# Mutating a nanobody against a bacterial plasmid maintenance system killer

Target, plasmid maintenance system killer: MIKSFADRDTERLFMGRKSRAIPEQARRRAQVKLAQLNRVESVEELARPPGNRLHKLSGDREGQWSVSINARYRICFLFEDGDAHDVEVTDYH

Starting nanobody, numbered sequentially along the chain: QVQLVESGGGLVQAGGSLRLSCAASGIDFTYAFMAWYRQDPGKQRALVARISPSGITYYDDSVKGRFTISRDNAKNTVHLQMNSLKPEDTAVYYCNAREAGSWENYWGQGTQVTVSS

The predicted pose of the binder on its target:
Amino acid sequence: MIKSFADRDTERLFMGRKSRAIPEQARRRAQVKLAQLNRVESVEELARPPGNRLHKLSGDREGQWSVSINARYRICFLFEDGDAHDVEVTDYH
Amino acid sequence: QVQLVESGGGLVQAGGSLRLSCAASGIDFTYAFMAWYRQDPGKQRALVARISPSGITYYDDSVKGRFTISRDNAKNTVHLQMNSLKPEDTAVYYCNAREAGSWENYWGQGTQVTVSS
């Protein structure tokens, strides 16, 4: 279950409100991924579908996970005891 | 303009304790990932501890059980409580901030920690 967001625009996106986190054309895809993140009980469930490209991050983001939205945008989050924390939609640099 | 100001470094005997503080300004602190890094001479900065906006912590294995990171969102400060200090903890310690959804990392000037045997 999603317990917190790292920014307001990601929270608005999850709530179905206008958001600057992602372009309009990719909004529904992002909301589908966020809804999946809210339903899972383990991070490994996010390995499906393979297009999620679930993986751990390293370096400055050590301990975070990534799920792809599209070629430009992803969801980064911490996963603890069946819950997602500090969920953020960000672009690739 | 973002500023991070460290304090609390110094000289301490092995087995002793220090508390580092970092005061942040010019950043939306409630949406910042805060961290402490340390740097030995001639080496790259290494992550020591991180605390997320929601308070989830990460520690390097070399400091687990000895160091505690905490944040005070009301005062825009992050702290590193360093207990059971060892000579190998001697380094310059840097405060780091990253805003969520941003690629910008901000750094303090660093504070020296010296642990004598």

All structures and binding effects here are computed estimates that experiments would have to confirm.

## 1. p.Ala100Gly and p.Gly101Pro

The CDR3 mutations p.Ala100Gly and p.Gly101Pro seemed to help predicted binding. Binder residue 100 stopped resting against target Ala6. Residue 101 exchanged its backbone hydrogen bond to target Glu88 for one to Thr90, and the proline lay against target Asp7 and Thr90. Binder Arg98 also switched its salt bridge from target Glu88 to Asp60, escaping the like charge of Arg61. A reshaped loop may explain the gain, and this mutant became the reference, the base for further mutations.

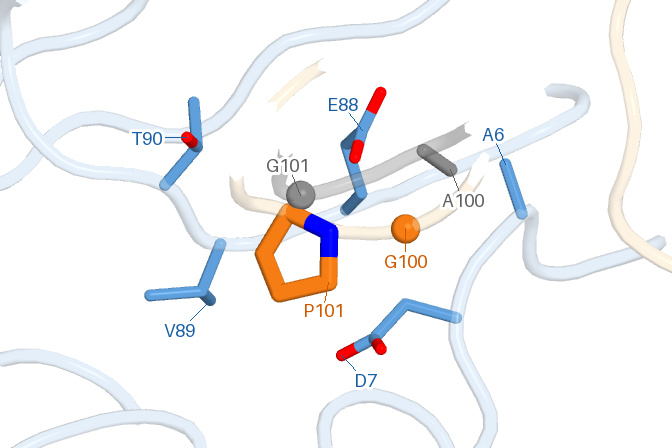
Mutations p.Ala100Gly and p.Gly101Pro near target Ala6, Asp7, Glu88 and Thr90, with old side chains gray, new ones orange and target residues blue. Here and below, any dashes link polar atoms that lie close in one sampled model; the discussion ignores those that don't recur across predictions.

## 2. p.Arg50Lys and p.Pro101Ile

When p.Arg50Lys in CDR2 and p.Pro101Ile in CDR3 were tried, modelled binding dropped. Lysine kept arginine's hydrogen bond to the backbone of target Glu62, but isoleucine lost proline's hold on target Thr90 and only grazed Asp7 and Glu88. Binder Tyr37 and Tyr58 also let go of target Asp60 and Glu62, respectively. Either mutation could have contributed, and neither was kept.

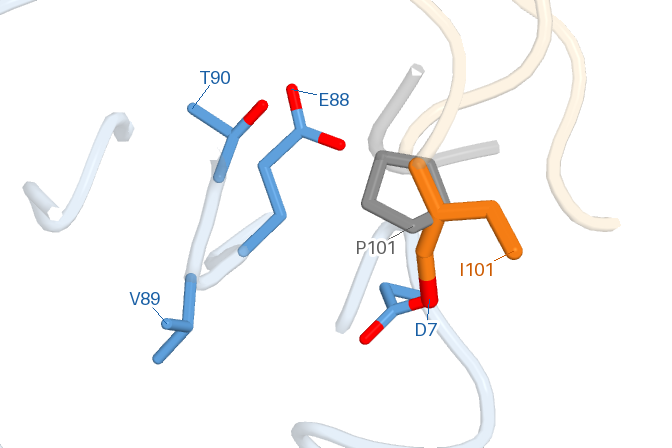
Mutation p.Pro101Ile near target Asp7, Glu88 and Thr90.

## 3. p.Arg50His and p.Pro53His

After p.Arg50His and p.Pro53His, both in CDR2, the interface was predicted to be far less stable. In the reference, binder Arg50 bonded to the backbone of target Glu62, and binder Pro53 nestled against target Ala6 and Asp86. The mutant could not be placed reliably and was discarded. Histidine may be too short for the first site or too bulky for the second.

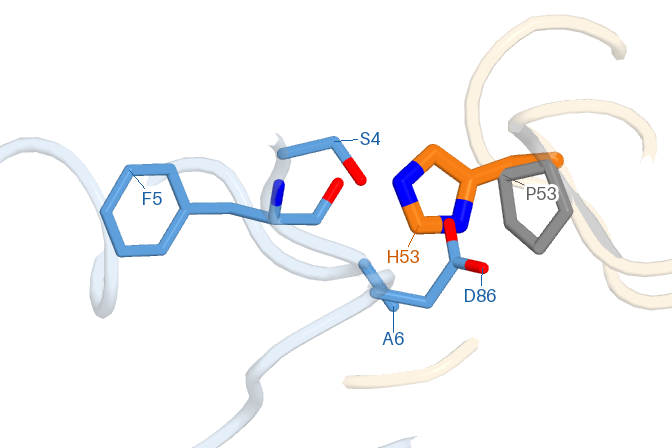
Mutation p.Pro53His, laid onto the reference pose, near target Ala6 and Asp86.

## 4. p.Ser54Asn and p.Arg98Ser

With p.Ser54Asn in CDR2 and p.Arg98Ser in CDR3, computed affinity fell sharply. Binder Ser54 had hydrogen-bonded to target Asp86 through backbone and side chain, while binder Arg98 had paired with target Asp60. Serine cannot form that salt bridge, and asparagine may fit the small serine's site poorly, but no trustworthy complex emerged to show it. The reference stayed.

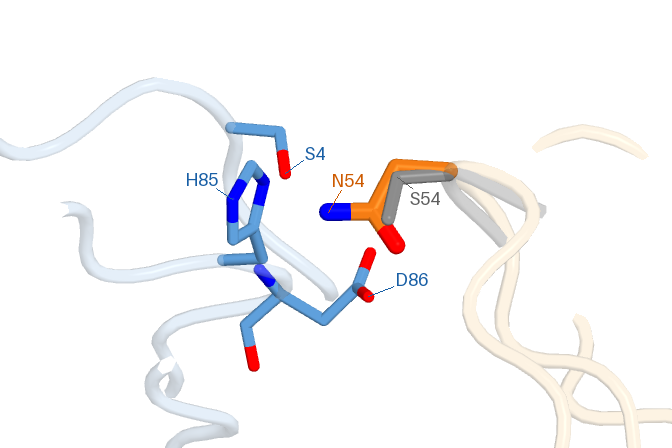
Mutation p.Ser54Asn, laid onto the reference pose, near target Ser4, His85 and Asp86.

## 5. p.Tyr31Phe

Here p.Tyr31Phe in CDR1 kept predicted binding about steady. Both rings lay along target Phe5, Ala6, Asp7 and Arg8, although binder Phe33 slipped off target Ala6 in the mutant. The ring therefore appeared to matter more than the hydroxyl in this background. The reference retained tyrosine.

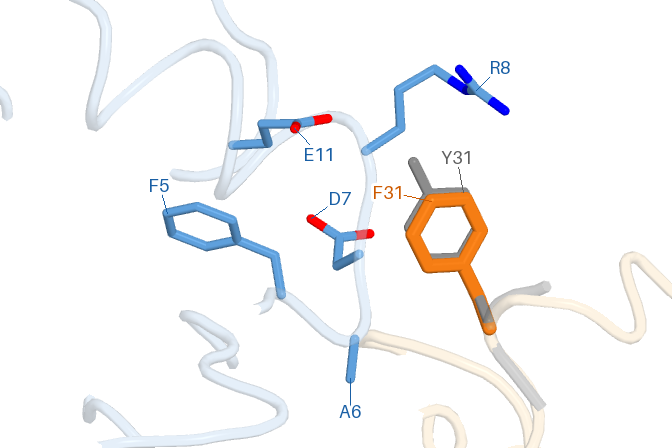
Mutation p.Tyr31Phe beside target Phe5 to Arg8 and Glu11.

## 6. p.Ser54Trp and p.Gly100Arg

Applied together, p.Ser54Trp in CDR2 and p.Gly100Arg in CDR3 yielded a binder predicted to be much looser. Binder Ser54 had bonded to target Asp86, and binder Gly100 had just brushed target Glu88. Large side chains at these sites might crowd the interface, though the mutant's placement was uncertain. Both were dropped.

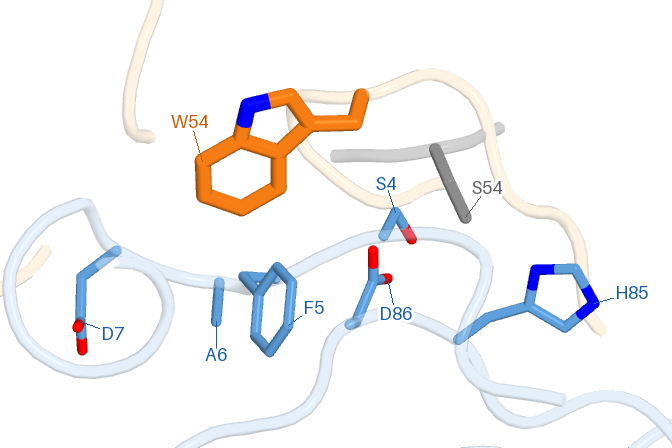
Mutation p.Ser54Trp near target Ser4, His85 and Asp86.

## 7. p.Arg98Asn and p.Trp103Gln

The CDR3 pair p.Arg98Asn and p.Trp103Gln seemed to hurt predicted binding badly. Short, neutral asparagine lost the salt bridge to target Asp60 and found no lasting partner. Glutamine replaced tryptophan's packing against target Arg61 with a hydrogen bond to target Thr90, from which binder Pro101 came away. That bond probably could not repay the lost charge pairing and packing, and the pair was set aside.

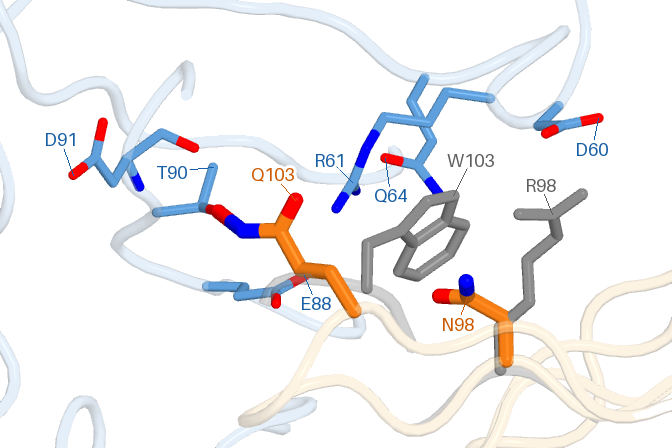
Mutations p.Arg98Asn and p.Trp103Gln near target Asp60, Arg61 and Thr90.

## 8. p.Tyr58Leu

When p.Tyr58Leu was tried in CDR2, modelled binding rose. Leucine leaned on target Glu62 as tyrosine had, suggesting that a smaller nonpolar side chain sufficed. Elsewhere, binder Phe33, Tyr37 and Pro101 lost contacts with target Ala6, Asp60 and Asp7, respectively, so the contacts did not explain the gain. This mutant became the reference.

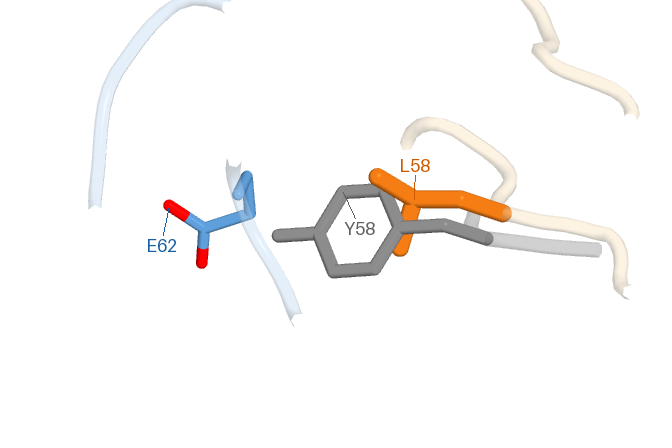
Mutation p.Tyr58Leu beside target Glu62.

## 9. p.Arg50Val

After p.Arg50Val in CDR2, the computed interface was far less stable. Valine has neither the reach nor the donor group for arginine's hydrogen bond to the backbone of target Glu62. No convincing binding position was found, so this explanation remained an inference, but the single mutation isolated binder Arg50 as important. It stayed in the reference.

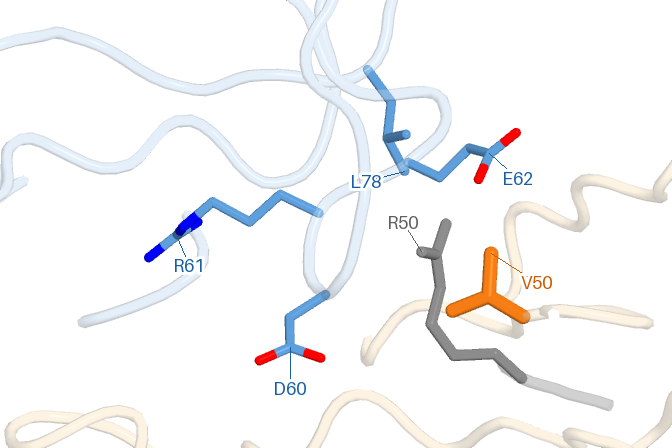
Mutation p.Arg50Val near target Asp60, Arg61, Glu62 and Leu78.

## 10. p.Tyr31Arg

With p.Tyr31Arg in CDR1, expected affinity fell steeply. In the current reference, binder Tyr31 covered target Phe5 to Arg8 and also hydrogen-bonded to target Glu11. Flexible arginine may cover that stretch less well than a ring, or be repelled by target Arg8. The mutant had no dependable placement and was not kept.

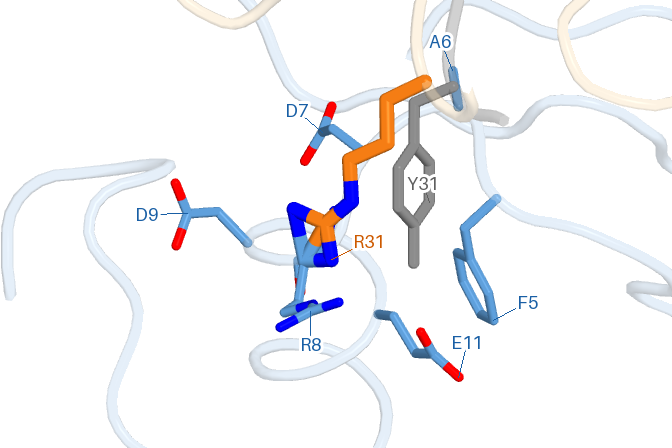
Mutation p.Tyr31Arg beside target Phe5 to Asp9 and Glu11.

## 11. p.Ser52Tyr and p.Arg98Asn

Here p.Ser52Tyr in CDR2 and p.Arg98Asn in CDR3 greatly lowered predicted binding. Binder Ser52 had offered a compact hydroxyl to target Asp86, and tyrosine would carry that group much farther out. Asparagine again removed the charge that paired with target Asp60. Either could explain the loss, as the mutant's geometry was unresolved. The reference stood.

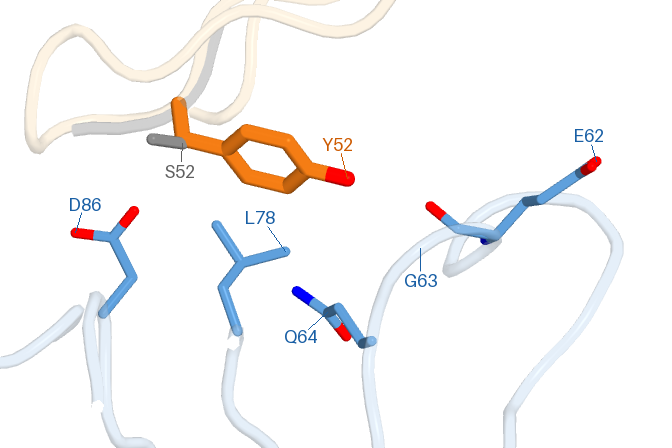
Mutation p.Ser52Tyr near target Gln64, Leu78 and Asp86.

## 12. p.Tyr31Phe and p.Phe33Ile

Applied to CDR1, p.Tyr31Phe and p.Phe33Ile yielded a much looser binder in the prediction. No reliable complex emerged, and both were discarded. Binder Phe33 had only skimmed target Ala6, Gln64, Leu78 and Asp86, yet the earlier tolerance of p.Tyr31Phe cast suspicion on isoleucine. That inference was tentative, because the hydroxyl of binder Tyr31 had since gained its bond to target Glu11.

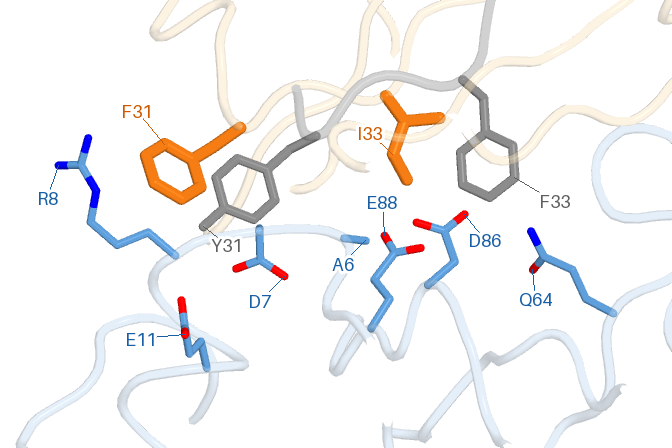
Mutations p.Tyr31Phe and p.Phe33Ile near target Ala6, Glu11, Gln64 and Asp86.

## 13. p.Tyr31Glu and p.Phe33Met

The CDR1 mutations p.Tyr31Glu and p.Phe33Met seemed to hurt modelled binding severely. Glutamate replaced the ring lying along target Phe5 to Arg8 with a charge that target Asp7 and Glu11 might repel. Methionine removed the lightly touching ring at binder position 33, which may help shape the binding surface. The mutant's position was too uncertain to tell, and it went no further.

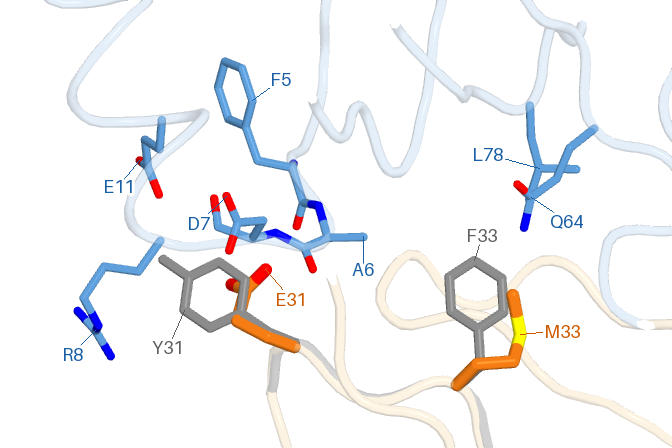
Mutations p.Tyr31Glu and p.Phe33Met, laid onto the reference pose, near target Ala6, Asp7, Glu11 and Gln64.

## 14. p.Phe33Tyr and p.Asn105His

When p.Phe33Tyr in CDR1 and p.Asn105His in CDR3 were tried, computed binding rose. Tyrosine kept the ring and added a hydrogen bond to target Gln64. Where asparagine had lacked a steady partner, histidine lay against target Asp60 and hydrogen-bonded to it. Binder Arg98 gained a bond to that aspartate's backbone, while binder Trp103 traded target Asp60 for Glu88. Either mutation could have helped, and both entered the reference.

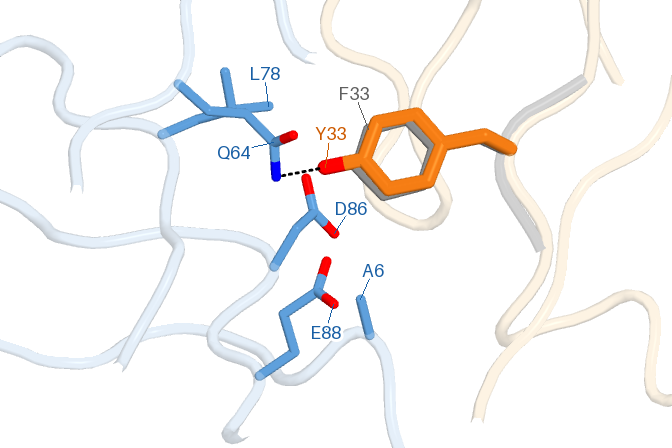
Mutation p.Phe33Tyr near target Ala6, Gln64 and Asp86.

## 15. p.Tyr33Phe and p.Pro101Gly

After the reversions p.Tyr33Phe in CDR1 and p.Pro101Gly in CDR3, the interface was predicted to be more stable. Phenylalanine gave up the bond to target Gln64 and settled against target Ala6. The binder backbone now hydrogen-bonded from Gly100 to target Ala6, from Gly101 to target Glu88 and Thr90, and from Ser102 to target Arg61. Binder Arg98 regained its salt bridge with target Glu88. Adjacent glycines may have let the loop fit closely, although neither mutation was tested alone. This mutant became the reference.

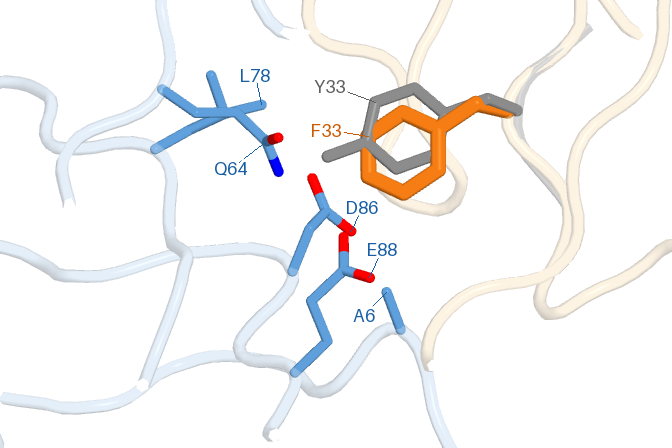
Mutation p.Tyr33Phe near target Ala6, Gln64 and Glu88.

## 16. p.Phe33Gln and p.Gly101Gln

With p.Phe33Gln in CDR1 and p.Gly101Gln in CDR3, predicted affinity fell a long way. Binder residue 33 left target Ala6 and merely grazed Asp60 and Gln64. Binder Gln101 reached target Asp7 and kept its backbone bond to Glu88, but not to Thr90. Binder Ser102 and Trp103 both lost target Arg61, and the tryptophan also left target Arg74 while gaining a bond to His93. A displaced loop or the missing ring could be responsible, and neither mutation was kept.

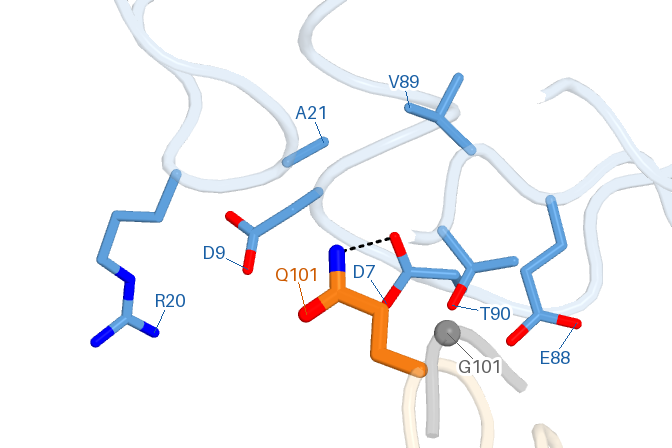
Mutation p.Gly101Gln near target Asp7, Glu88 and Thr90.

## 17. p.Ile56Leu and p.Trp103Tyr

Here p.Ile56Leu in CDR2 and p.Trp103Tyr in CDR3 kept modelled binding roughly steady. Leucine still touched target Leu78 and His85, though not Glu80. Tyrosine, like tryptophan, lay against target His93 and bonded to the backbone of Asp91. It lost target Arg61, but hydrogen-bonded to Arg74 and rested on Thr90, which lost its bond to binder Gly101. Similar chemistry apparently did a similar job, and the reference was unchanged.

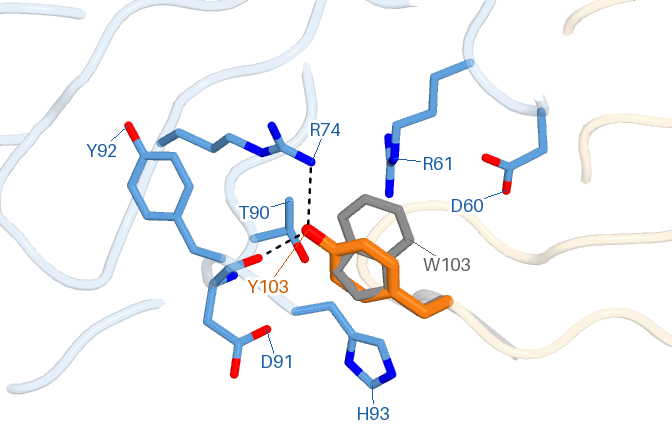
Mutation p.Trp103Tyr near target Arg74, Thr90, Asp91 and His93.

## 18. p.Phe33Asn and p.Gly101Arg

Applied together, p.Phe33Asn in CDR1 and p.Gly101Arg in CDR3 yielded a binder expected to be far looser. Asparagine lost phenylalanine's contact with target Ala6. Arginine formed salt bridges with target Asp7 and Asp9, but the backbone bonds of binder residues 100 to 102 vanished, and binder Trp103 left target Arg74. The new charge pairs apparently could not offset these losses, and the mutant was discarded.

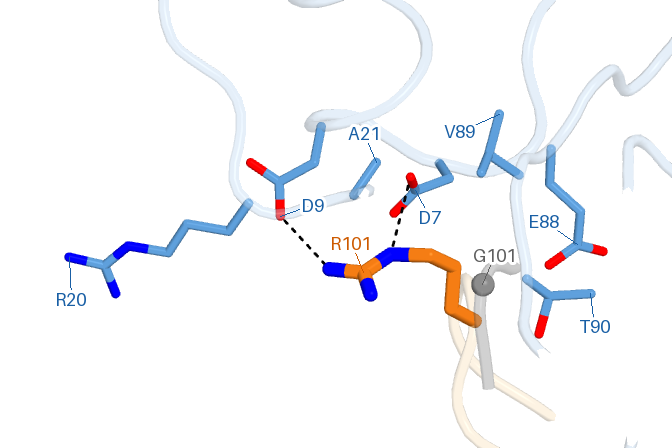
Mutation p.Gly101Arg near target Asp7, Asp9, Ala21 and Val89.

## What the predictions favor

The best design was mutant 15, predicted to bind far better than the start. Its net mutations were p.Tyr58Leu, p.Ala100Gly and p.Asn105His.

Final nanobody: QVQLVESGGGLVQAGGSLRLSCAASGIDFTYAFMAWYRQDPGKQRALVARISPSGITLYDDSVKGRFTISRDNAKNTVHLQMNSLKPEDTAVYYCNAREGGSWEHYWGQGTQVTVSS

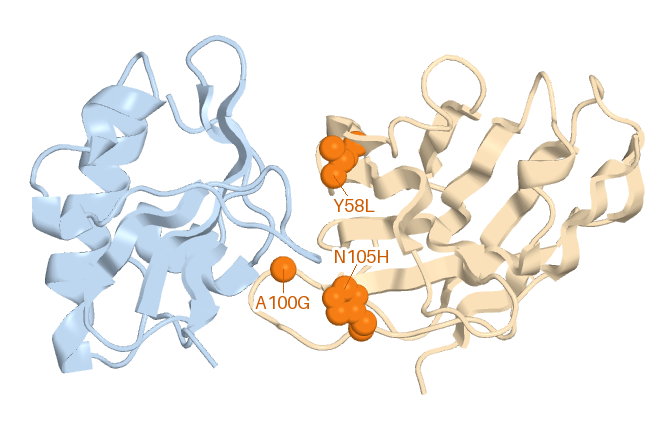
The final complex, with the target pale blue, the binder pale orange and side chains that differ from the start as orange spheres.

In CDR1, the predictions favor aromatic rings: Tyr31 along target Phe5 to Arg8, and Phe33 beside target Ala6. In CDR2, they favor a long donor, Arg50, for the backbone of target Glu62, and compact Ser52, Pro53 and Ser54 around target Asp86. Aliphatic side chains suit binder position 56, against target Leu78 and His85, and position 58, against target Glu62.

In CDR3, they favor positive Arg98 for target Glu88 or Asp60, glycines at 100 and 101 for backbone hydrogen bonds, an aromatic residue at 103 near target His93, and His105 at target Asp60.

The clearest things to avoid are valine at binder position 50 and arginine at 31, each tested alone. Paired mutations also argue, less directly, against enlarging binder residues 52 to 54, removing the ring at 33 or the charge at 98, and placing bulky side chains at 100 or 101, even when they offer new salt bridges.